# Reading a nanobody interface, mutant by mutant

A glutamate ringed by binder side chains marks this site on the target, bacterial 2,3,4,5-tetrahydropyridine-2,6-dicarboxylate N-acetyltransferase. The binder is a 125-residue nanobody. Nothing here is measured: every structure and outcome is computed.

Target sequence: MCTRAAVLIGDHVMFGPNVTVITGSHRTDIVGRYMSTIGNDEKLPDNDSPIVFEGDNWVATGATILKGVTIGYGSIVAAGAIVTNDVPPFCVVGGVPAKIIKMRFREDVLKEHVRILDGLK

Starting nanobody: QVQLQESGGGLVQPGGSLRLSCAASGFISSYYPLSWVRQAPGEGREWVSYISGDGNFAYYADSVKGRFTIARDNVKNTLYLLMDSLKSDDTAVYYCARTGRLSTRLRSVSGLDVWGQGTQVTVSS

Co-folded model of the target and the binder:
Amino acid sequence: MCTRAAVLIGDHVMFGPNVTVITGSHRTDIVGRYMSTIGNDEKLPDNDSPIVFEGDNWVATGATILKGVTIGYGSIVAAGAIVTNDVPPFCVVGGVPAKIIKMRFREDVLKEHVRILDGLK
Amino acid sequence: QVQLQESGGGLVQPGGSLRLSCAASGFISSYYPLSWVRQAPGEGREWVSYISGDGNFAYYADSVKGRFTIARDNVKNTLYLLMDSLKSDDTAVYYCARTGRLSTRLRSVSGLDVWGQGTQVTVSS
């Protein structure tokens, strides 16, 4: 387990049980070195990268979120997904590796949804 | 239709400051993240900064961290870039751009789908 960078959690984020968040990694690129011998002081900047949940997220049971990933505002991570890339806003991602399954709303409904939310501010 | 228009560029001395603005027309609110991108003469486009749709999260390229500040006003539909401690290396055309709905790279040039026309920033003694 490596928590070498920040985990930033916006408003209205829900986590199911057994969600795993991993902000760290190891160098894999040094010729002639076993990966286990490469110390933390030798890491490249993106080896340890923050994970961000921008808000209004549902991260379902058993999902894994890897270093450097931003979960876009309003998005859902399906159960058991392994998220290795950023997730755009208002979508559902799932699978291993996670891919976009669908959008939360049709375009016209999304515009109304966001209009209402903007009015609450 | 969605349009983005930058303003506020100009000539400034090293160490100086500028504030760029990007006016959005059409419906752009907390729904879409926004970015600043720059392109120096003879070079490719470089992602500079990102702000989340609701304005609560901001990120910066290493080359500008600590010197640049991104902000947005969703009531006025305006994106800003406050640039302090400007250097000659900051000379470029600066674009504002919108993150695409299907982008899986939120902090990069490749994820951007609507672009402004750009505003020139020149840092010269």
């Amino acid at each position: 387990m490596c928590t070498r960078a920040a985990v930033l959690i916006g408003d209205h984020v829900m986590f199911g049980p057994n969600v795993t968040v991993i902000t760290g990694s190891h160098r894999t690129d040094i010729v002639g070195r076993y990966m286990s011998t490469i110390g933390n002081d030798e890491k490249l900047p993106d080896n340890d990268s923050p994970i961000v949940f921008e808000g209004d997220n549902w991260v379902a049971t058993g999902a894994t979120i890897l270093k450097g990933v931003t979960i876009g505002y309003g998005s859902i991570v399906a159960a058991g997904a392994i998220v290795t890339n950023d997730v755009p806003p208002f979508c559902v991602v799932g699978g291993v590796p996670a891919k976009i399954i669908k959008m939360r709303f049709r375009e016209d409904v999304l515009k109304e949804h966001v209009r209402i939310l903007d009015g609450l501010k | 239709q969605v349009q983005l228009q930058e303003s506020g560029g100009g000539l400034v001395q090293p160490g100086g400051s500028l504030r760029l603005s990007c006016a959005a027309s059409g419906f752009i609110s907390s729904y879409y993240p926004l970015s600043w991108v720059r392109q120096a003469p003879g070079e490719g486009r470089e992602w500079v900064s990102y702000i989340s749709g609701d304005g609560n999260f901001a990120y910066y390229a290493d080359s500008v961290k600590g010197r640049f500040t991104i902000a947005r006003d969703n009531v006025k539909n305006t994106l800003y870039l406050l640039m302090d401690s400007l250097k000659s290396d900051d000379t470029a055309v600066y674009y504002c751009a919108r993150t695409g709905r299907l982008s899986t790279r939120l902090r990069s040039v490749s994820g951007l789908d609507v672009w402004g026309q750009g505003t020139q920033v020149t840092v010269s003694s």

Numbering runs sequentially along each chain, not by an antibody scheme. The glutamate is target Glu54, which meets the binder's CDR2 loop. CDR1 lies against target Phe90 and the helical residues Lys111, Val114 and Asp118, while CDR3 reaches target Thr70, Asp86, Ile100 and Glu107.

Each mutant is made from the template, the best design so far. Residues belong to the binder unless marked as the target's.

## 1. Tyr31→Ala

True or false: Tyr31→Ala binds less tightly than the starting design? False; it is predicted to bind more tightly.

In CDR1, the tyrosine rests against target Phe90 and Val114, which alanine only brushes. Losing the ring may let the loop resettle: Ile28 reaches target Val114 and Tyr32 hydrogen-bonds to target Glu107, although Phe27 leaves target Lys111. This mutant becomes the template.

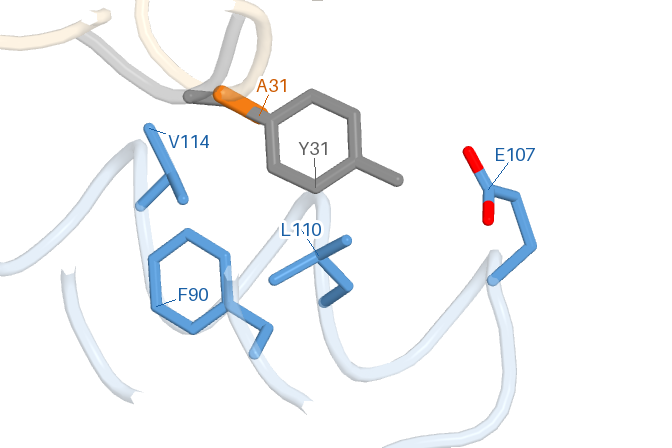
Tyr31→Ala, with the old side chain gray, the new one orange, and target Phe90, Glu107, Leu110 and Val114 blue. Here and below, any dashes link polar atoms that lie close in one sampled model; the text counts only contacts that most of the models share.

## 2. Pro33→Trp + Phe57→Arg

Is Pro33→Trp + Phe57→Arg likely to harm binding? Yes, the predicted harm is severe.

In the template, Pro33 meets target Pro89, and Phe57 covers target Leu8, Gly10, Val52 and Glu54. The mutant cannot be placed reliably, so its contacts are unknown. Either the bulky tryptophan or a charge on a largely nonpolar patch could be responsible.

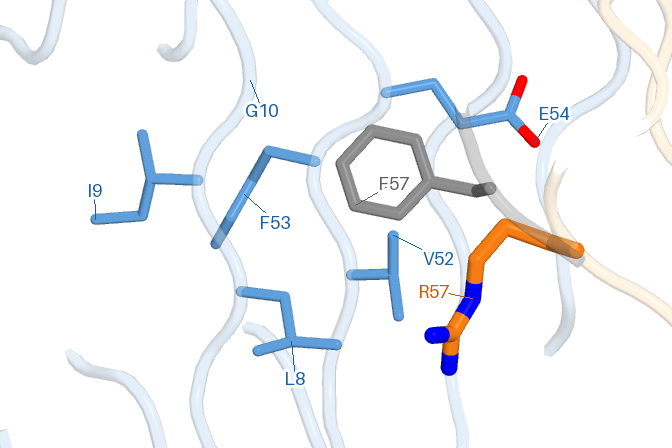
Phe57→Arg, with target Leu8, Gly10, Val52 and Glu54.

## 3. Leu102→Arg

In what direction, if any, would Leu102→Arg move binding? It is predicted to stay about where it is.

This CDR3 leucine touches target Ile100, and the longer arginine also reaches target Met103. Elsewhere, Arg107 gains a hydrogen bond to target Thr70 while Ser52 slips from target Glu54, so gains and losses may cancel. The template is unchanged.

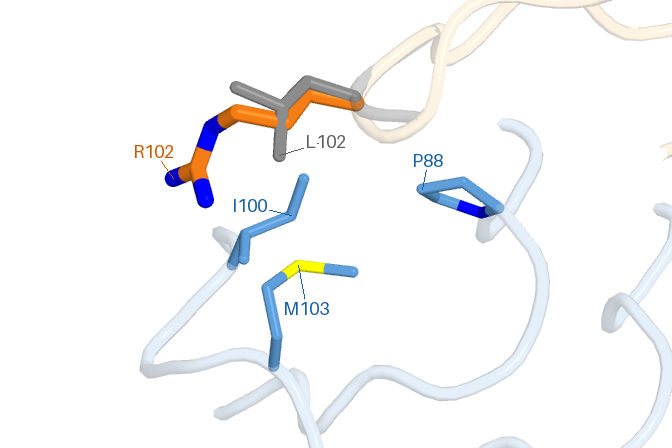
Leu102→Arg beside target Pro88, Ile100 and Met103.

## 4. Tyr32→Asp + Asp54→Asn + Leu102→Arg

Should you worry that Tyr32→Asp + Asp54→Asn + Leu102→Arg might wreck binding? No, it is expected to enhance it.

Position 32 gives up its hydrogen bond to target Glu107, position 54 loosens against target Tyr73, and Arg102 adds target Met103. CDR1 shifts its contacts from Ile28 to Phe27 and Ala31. Asparagine also removes a negative charge near target Glu54, possibly easing repulsion. Arg102 alone is neutral, which points to the other mutations or to the combination. All three enter the template.

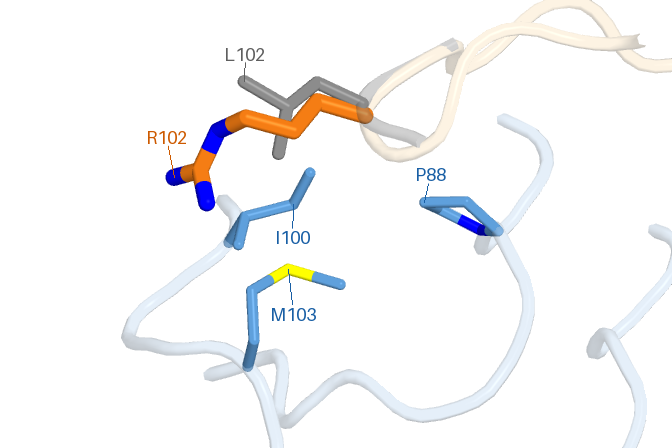
Leu102→Arg in the triple mutant, with target Pro88, Ile100 and Met103.

## 5. Arg101→Asn

True or false: Arg101→Asn binds less tightly than the template? True, according to the prediction.

Arg101 in CDR3 forms a salt bridge with target Glu107. The shorter, uncharged asparagine settles against target Met103 instead, a contact that Arg102 loses. The missing charge pair is the likeliest cost.

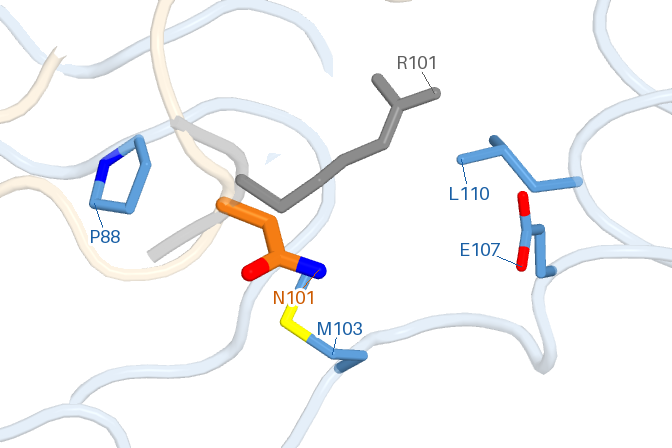
Arg101→Asn near target Met103 and Glu107.

## 6. Ser30→Arg + Tyr50→Asp + Ser52→Lys

Is Ser30→Arg + Tyr50→Asp + Ser52→Lys likely to be harmful? Yes, modelled binding is far worse.

The template's Ser30 hydrogen-bonds to target Asp118, while Tyr50 bonds to target Glu54 and Ser52 grazes it. No dependable arrangement emerges for the mutant. Aspartate may repel the glutamate, and long side chains may not fit where serines sit, but these effects cannot be separated.

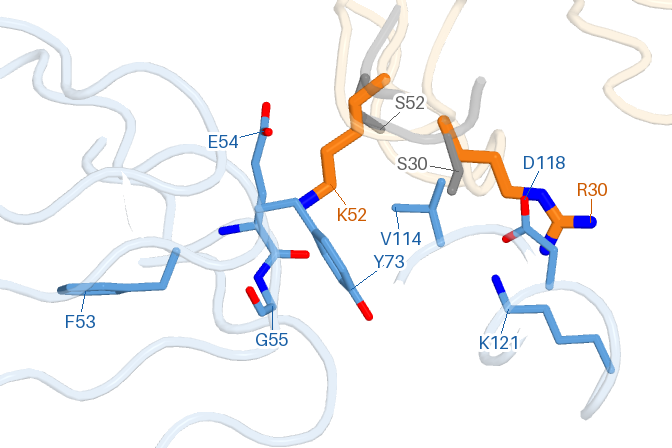
Ser30→Arg + Ser52→Lys laid onto the template's pose, near target Glu54, Tyr73 and Asp118.

## 7. Ala31→Tyr + Arg102→Leu

Which way, if at all, would Ala31→Tyr + Arg102→Leu move binding? Downward, the prediction says.

Alanine contacts target Phe90 and Leu110, whereas the restored tyrosine spreads across target Tyr73, Phe90, Val114 and Leu117. Phe27 loses target Val114, and Leu102 keeps target Met103 but not Ile100. The earlier single mutations make tyrosine the stronger suspect, even though it touches more of the target.

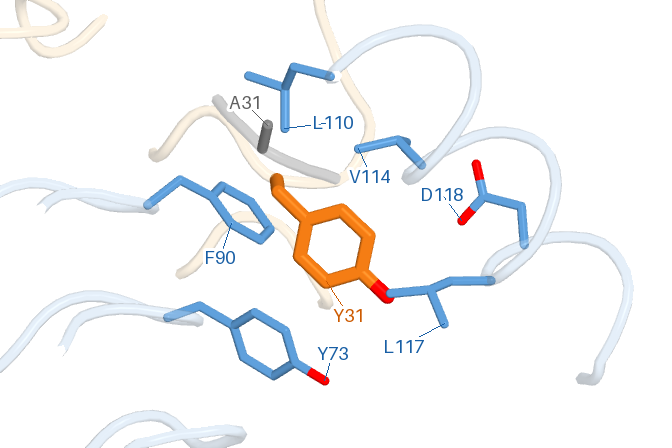
Ala31→Tyr among target Tyr73, Phe90, Val114 and Leu117.

## 8. Tyr50→Trp

Is there reason to fear that Tyr50→Trp spoils binding? Yes, binding is predicted to worsen.

The tyrosine in CDR2 hydrogen-bonds to target Glu54. Tryptophan merely skims target Glu54 and Thr70, and Phe57 loses target Gly10. A larger ring apparently cannot replace a well-placed hydroxyl.

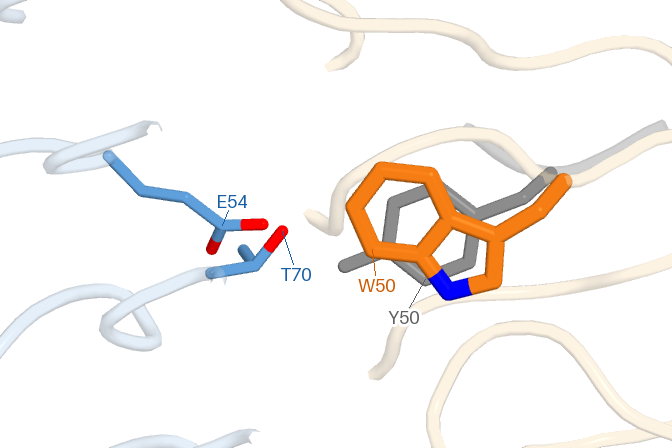
Tyr50→Trp beside target Glu54 and Thr70.

## 9. Asn54→Gln + Arg102→Tyr

True or false: Asn54→Gln + Arg102→Tyr loosens the hold on the target? False; the computed hold is tighter.

Asn54 makes only glancing contacts. Glutamine, one carbon longer, lies against target Tyr73 and hydrogen-bonds to target Lys121. Tyr102 keeps target Ile100 and Met103, nonpolar partners that plausibly suit a ring. Asn56 gains a bond to the backbone of target Glu54, while Phe27 eases off the target helix. Neither mutation can be credited alone, and both join the template.

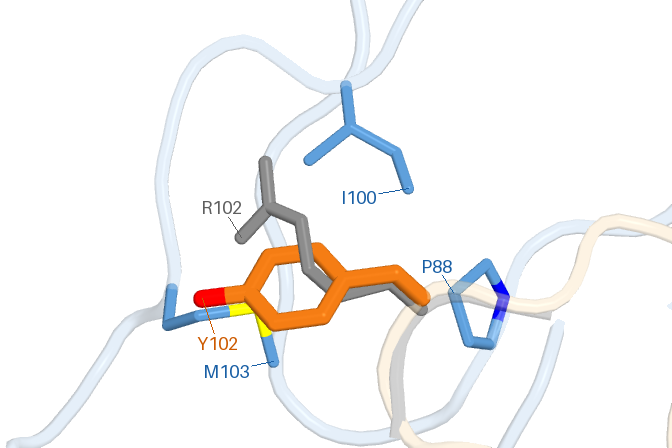
Arg102→Tyr beside target Pro88, Ile100 and Met103.

## 10. Arg101→Lys

Is Arg101→Lys likely to hurt binding? No, it is predicted to be roughly neutral.

Lysine preserves the salt bridge with target Glu107. Set beside the asparagine result, this suggests that the position needs a positive charge on a long side chain. The template keeps arginine.

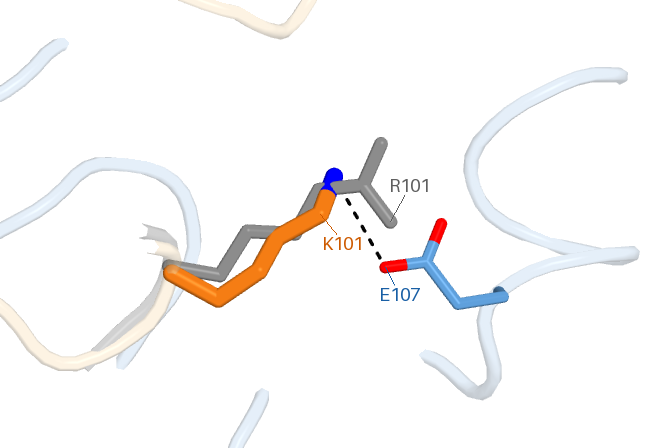
Arg101→Lys with target Glu107.

## 11. Ala31→Leu + Phe57→Ala

Where, if anywhere, would Ala31→Leu + Phe57→Ala take binding? Steeply downward, as modelled.

Leucine retains target Phe90 and Val114 but drops Leu110. Ala57 abandons the phenylalanine's patch apart from a faint touch on target Val52, and Tyr102 loses target Ile100. Uncovering that patch probably matters most, although added bulk at position 31 may contribute.

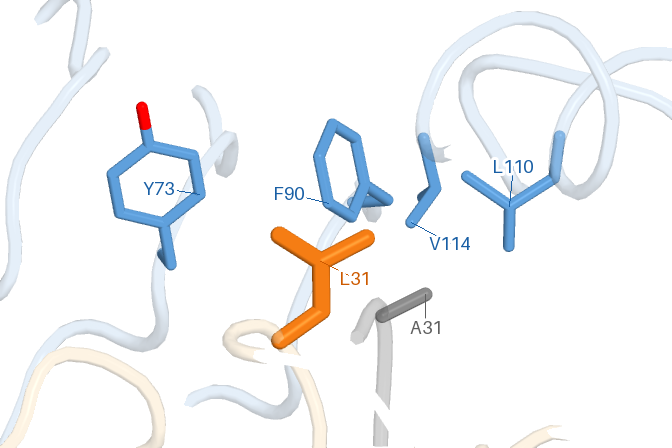
Ala31→Leu among target Tyr73, Phe90, Leu110 and Val114.

## 12. Phe27→Asp + Pro33→Ile + Gly100→Val

Should Phe27→Asp + Pro33→Ile + Gly100→Val worry you? Yes, predicted binding falls sharply.

The nanobody sits differently on the target. Position 27 loses its light touch on target Lys111, position 33 moves from target Pro89 to Leu8, Pro50 and Val52, and position 100 grazes target Leu8 instead of Pro88. Proline and glycine often shape loops, so replacing them may undo the original fit.

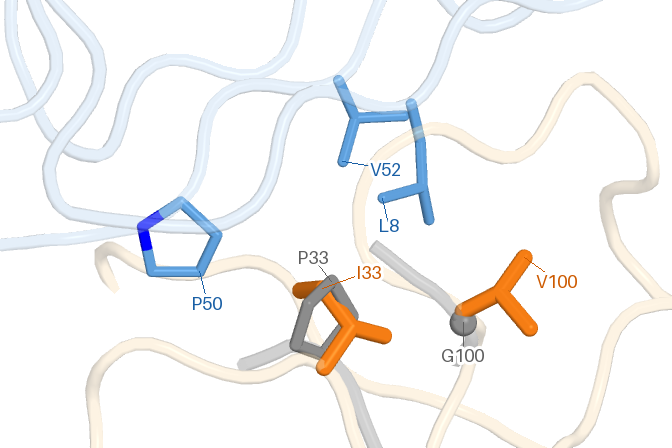
Pro33→Ile + Gly100→Val, with the old binder laid onto the new pose, near target Leu8, Pro50 and Val52.

## 13. Ser30→Gly

True or false: Ser30→Gly binds less tightly than the template? True, its predicted binding is weaker.

Without a hydroxyl, glycine loses the hydrogen bond to target Asp118 and only brushes target Val114. That bond probably helps secure CDR1, and glycine may also make the loop floppier.

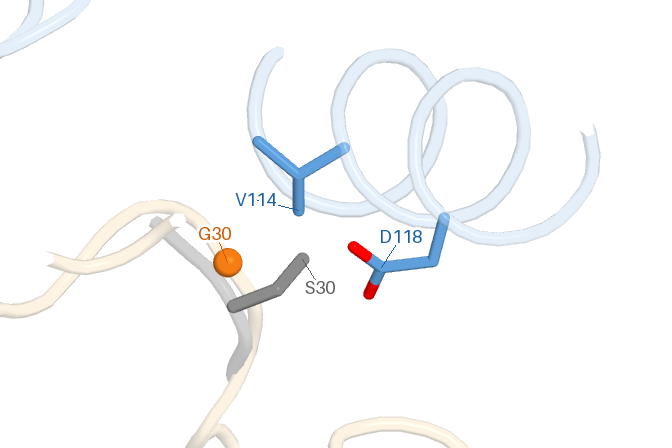
Ser30→Gly near target Val114 and Asp118.

## 14. Gln54→Ile + Phe57→Trp + Tyr102→Gly

Is Gln54→Ile + Phe57→Trp + Tyr102→Gly likely to damage binding? Yes, a loss is expected.

Ile54 keeps target Tyr73 and now bonds to target Lys121 through its own backbone. Trp57 covers the old patch except target Gly10, adding a bond to the backbone of target Glu54. Gly102 loses target Met103 and scarcely reaches Ile100. That missing ring is a plausible cause, though it is not tested alone.

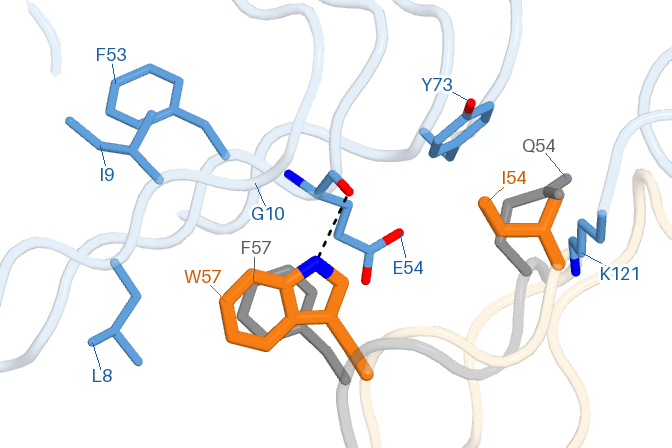
Phe57→Trp + Gln54→Ile with target Leu8, Glu54, Tyr73 and Lys121.

## 15. Ser29→Lys + Ser52→Thr

In what direction, if any, would Ser29→Lys + Ser52→Thr shift binding? The computed shift is downward.

Ser29 grazes target Val114, whereas lysine finds no lasting partner. Threonine meets target Glu54 just as serine does, and Ile28 gains target Glu107, Leu110 and Lys111. These contacts do not explain the decline.

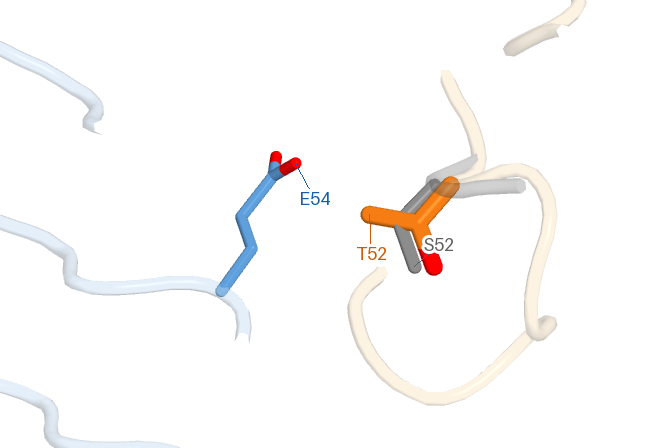
Ser52→Thr beside target Glu54.

## 16. Arg107→Ala

Should you fear for binding with Arg107→Ala? Yes, it is predicted to worsen greatly.

Arg107 in CDR3 hydrogen-bonds to target Thr70. Alanine makes no stable contact, and Tyr59 bonds to that threonine instead. The exchange hardly accounts for so large a loss, so arginine may also support the loop or supply useful charge.

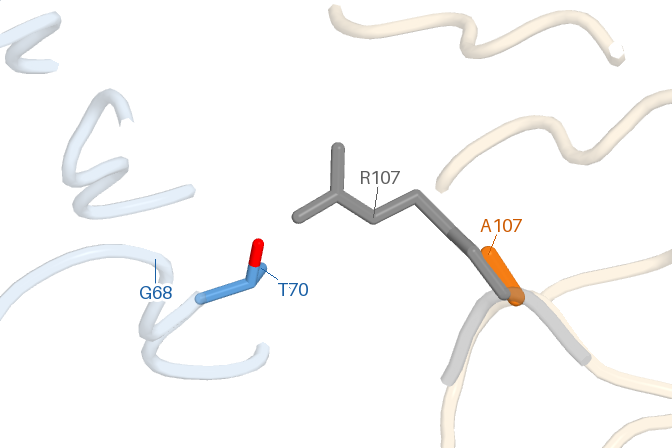
Arg107→Ala near target Gly68 and Thr70.

## 17. Pro33→Met + Ser103→Trp

True or false: Pro33→Met + Ser103→Trp weakens binding? True, and the predicted drop is large.

Methionine keeps the contact with target Pro89. Tryptophan presses against target Asp86, Val87 and Pro88, a stretch that serine only skims. However, Thr104 loses its backbone bond with target Asp86, and Tyr102 loses target Ile100. The big ring may lever CDR3 out of place, though losing the proline could matter too.

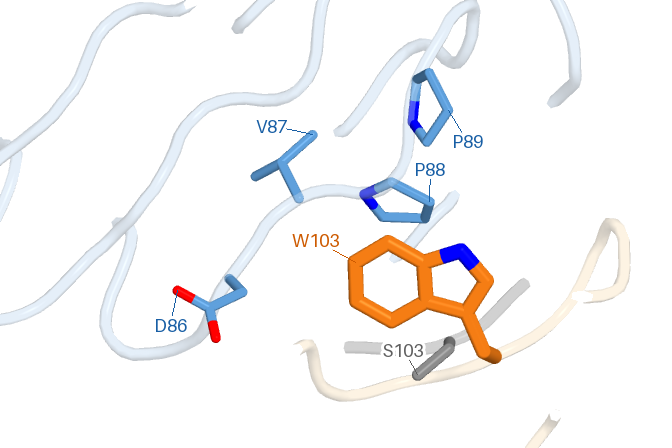
Ser103→Trp with target Asp86, Val87, Pro88 and Pro89.

## 18. Asn56→Gln + Arg101→Asn

Is Asn56→Gln + Arg101→Asn likely to be harmful? Yes, it is predicted to be very harmful.

Gln56 loses the hydrogen bond to the backbone of target Glu54, and Asn101 loses the salt bridge with target Glu107. Both keep only faint contacts. Arg101→Asn alone costs less on an earlier template, suggesting that position 56 adds to the damage.

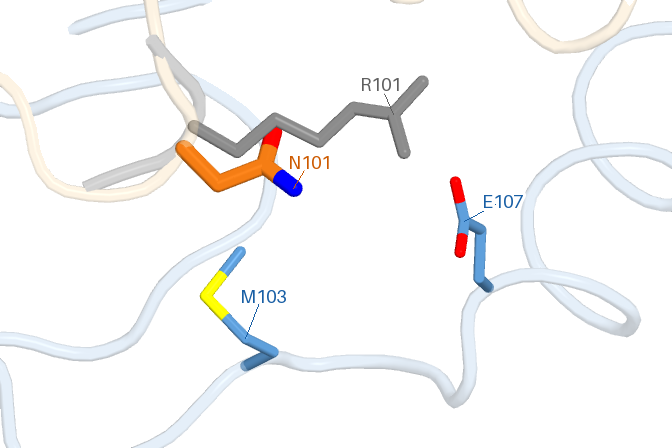
Arg101→Asn in the double mutant, near target Met103 and Glu107.

## The final design and what the target favors

The best design is mutant 9, which carries Tyr31→Ala + Tyr32→Asp + Asp54→Gln + Leu102→Tyr relative to the start. Its interface is modelled with confidence, and its predicted binding is far better than the starting nanobody's.

Final sequence: QVQLQESGGGLVQPGGSLRLSCAASGFISSADPLSWVRQAPGEGREWVSYISGQGNFAYYADSVKGRFTIARDNVKNTLYLLMDSLKSDDTAVYYCARTGRYSTRLRSVSGLDVWGQGTQVTVSS

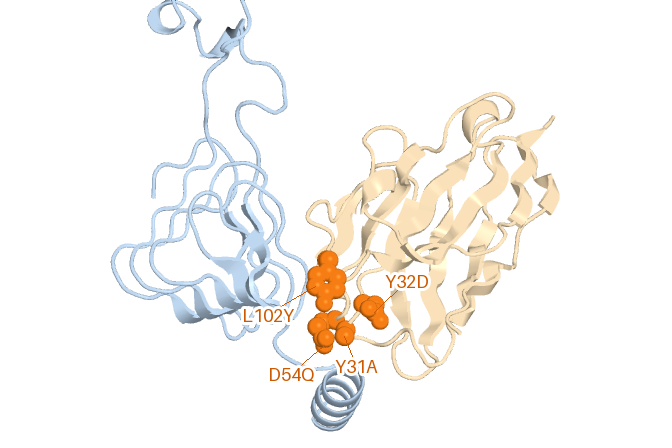
The final complex, with the target pale blue, the binder pale orange, and side chains that differ from the start as orange spheres.

In CDR1, the predictions favor small side chains at positions 30 and 31: a serine to bond with target Asp118, and an alanine against target Phe90, Leu110 and Val114.

In CDR2, they favor hydrogen bonds from Tyr50 and Asn56 to target Glu54, with the Phe57 ring over target Leu8 and Val52, and Gln54 reaching target Tyr73 and Lys121. Of these positions, only 50 is tested alone.

In CDR3, they favor arginine or lysine at 101 for target Glu107, a sizeable side chain such as tyrosine at 102 for target Ile100 and Met103, and Arg107 beside target Thr70. The best design also keeps the backbone bonds from Thr104 and Leu106 to target Asp86.

The predictions argue against removing these polar partners or enlarging positions 31 and 50. They also suggest caution about replacing Pro33 or adding bulk at 100 or 103, changes seen only in combinations that fare badly. Here, extra contact from a larger side chain does not appear to repay the loss of an existing anchor.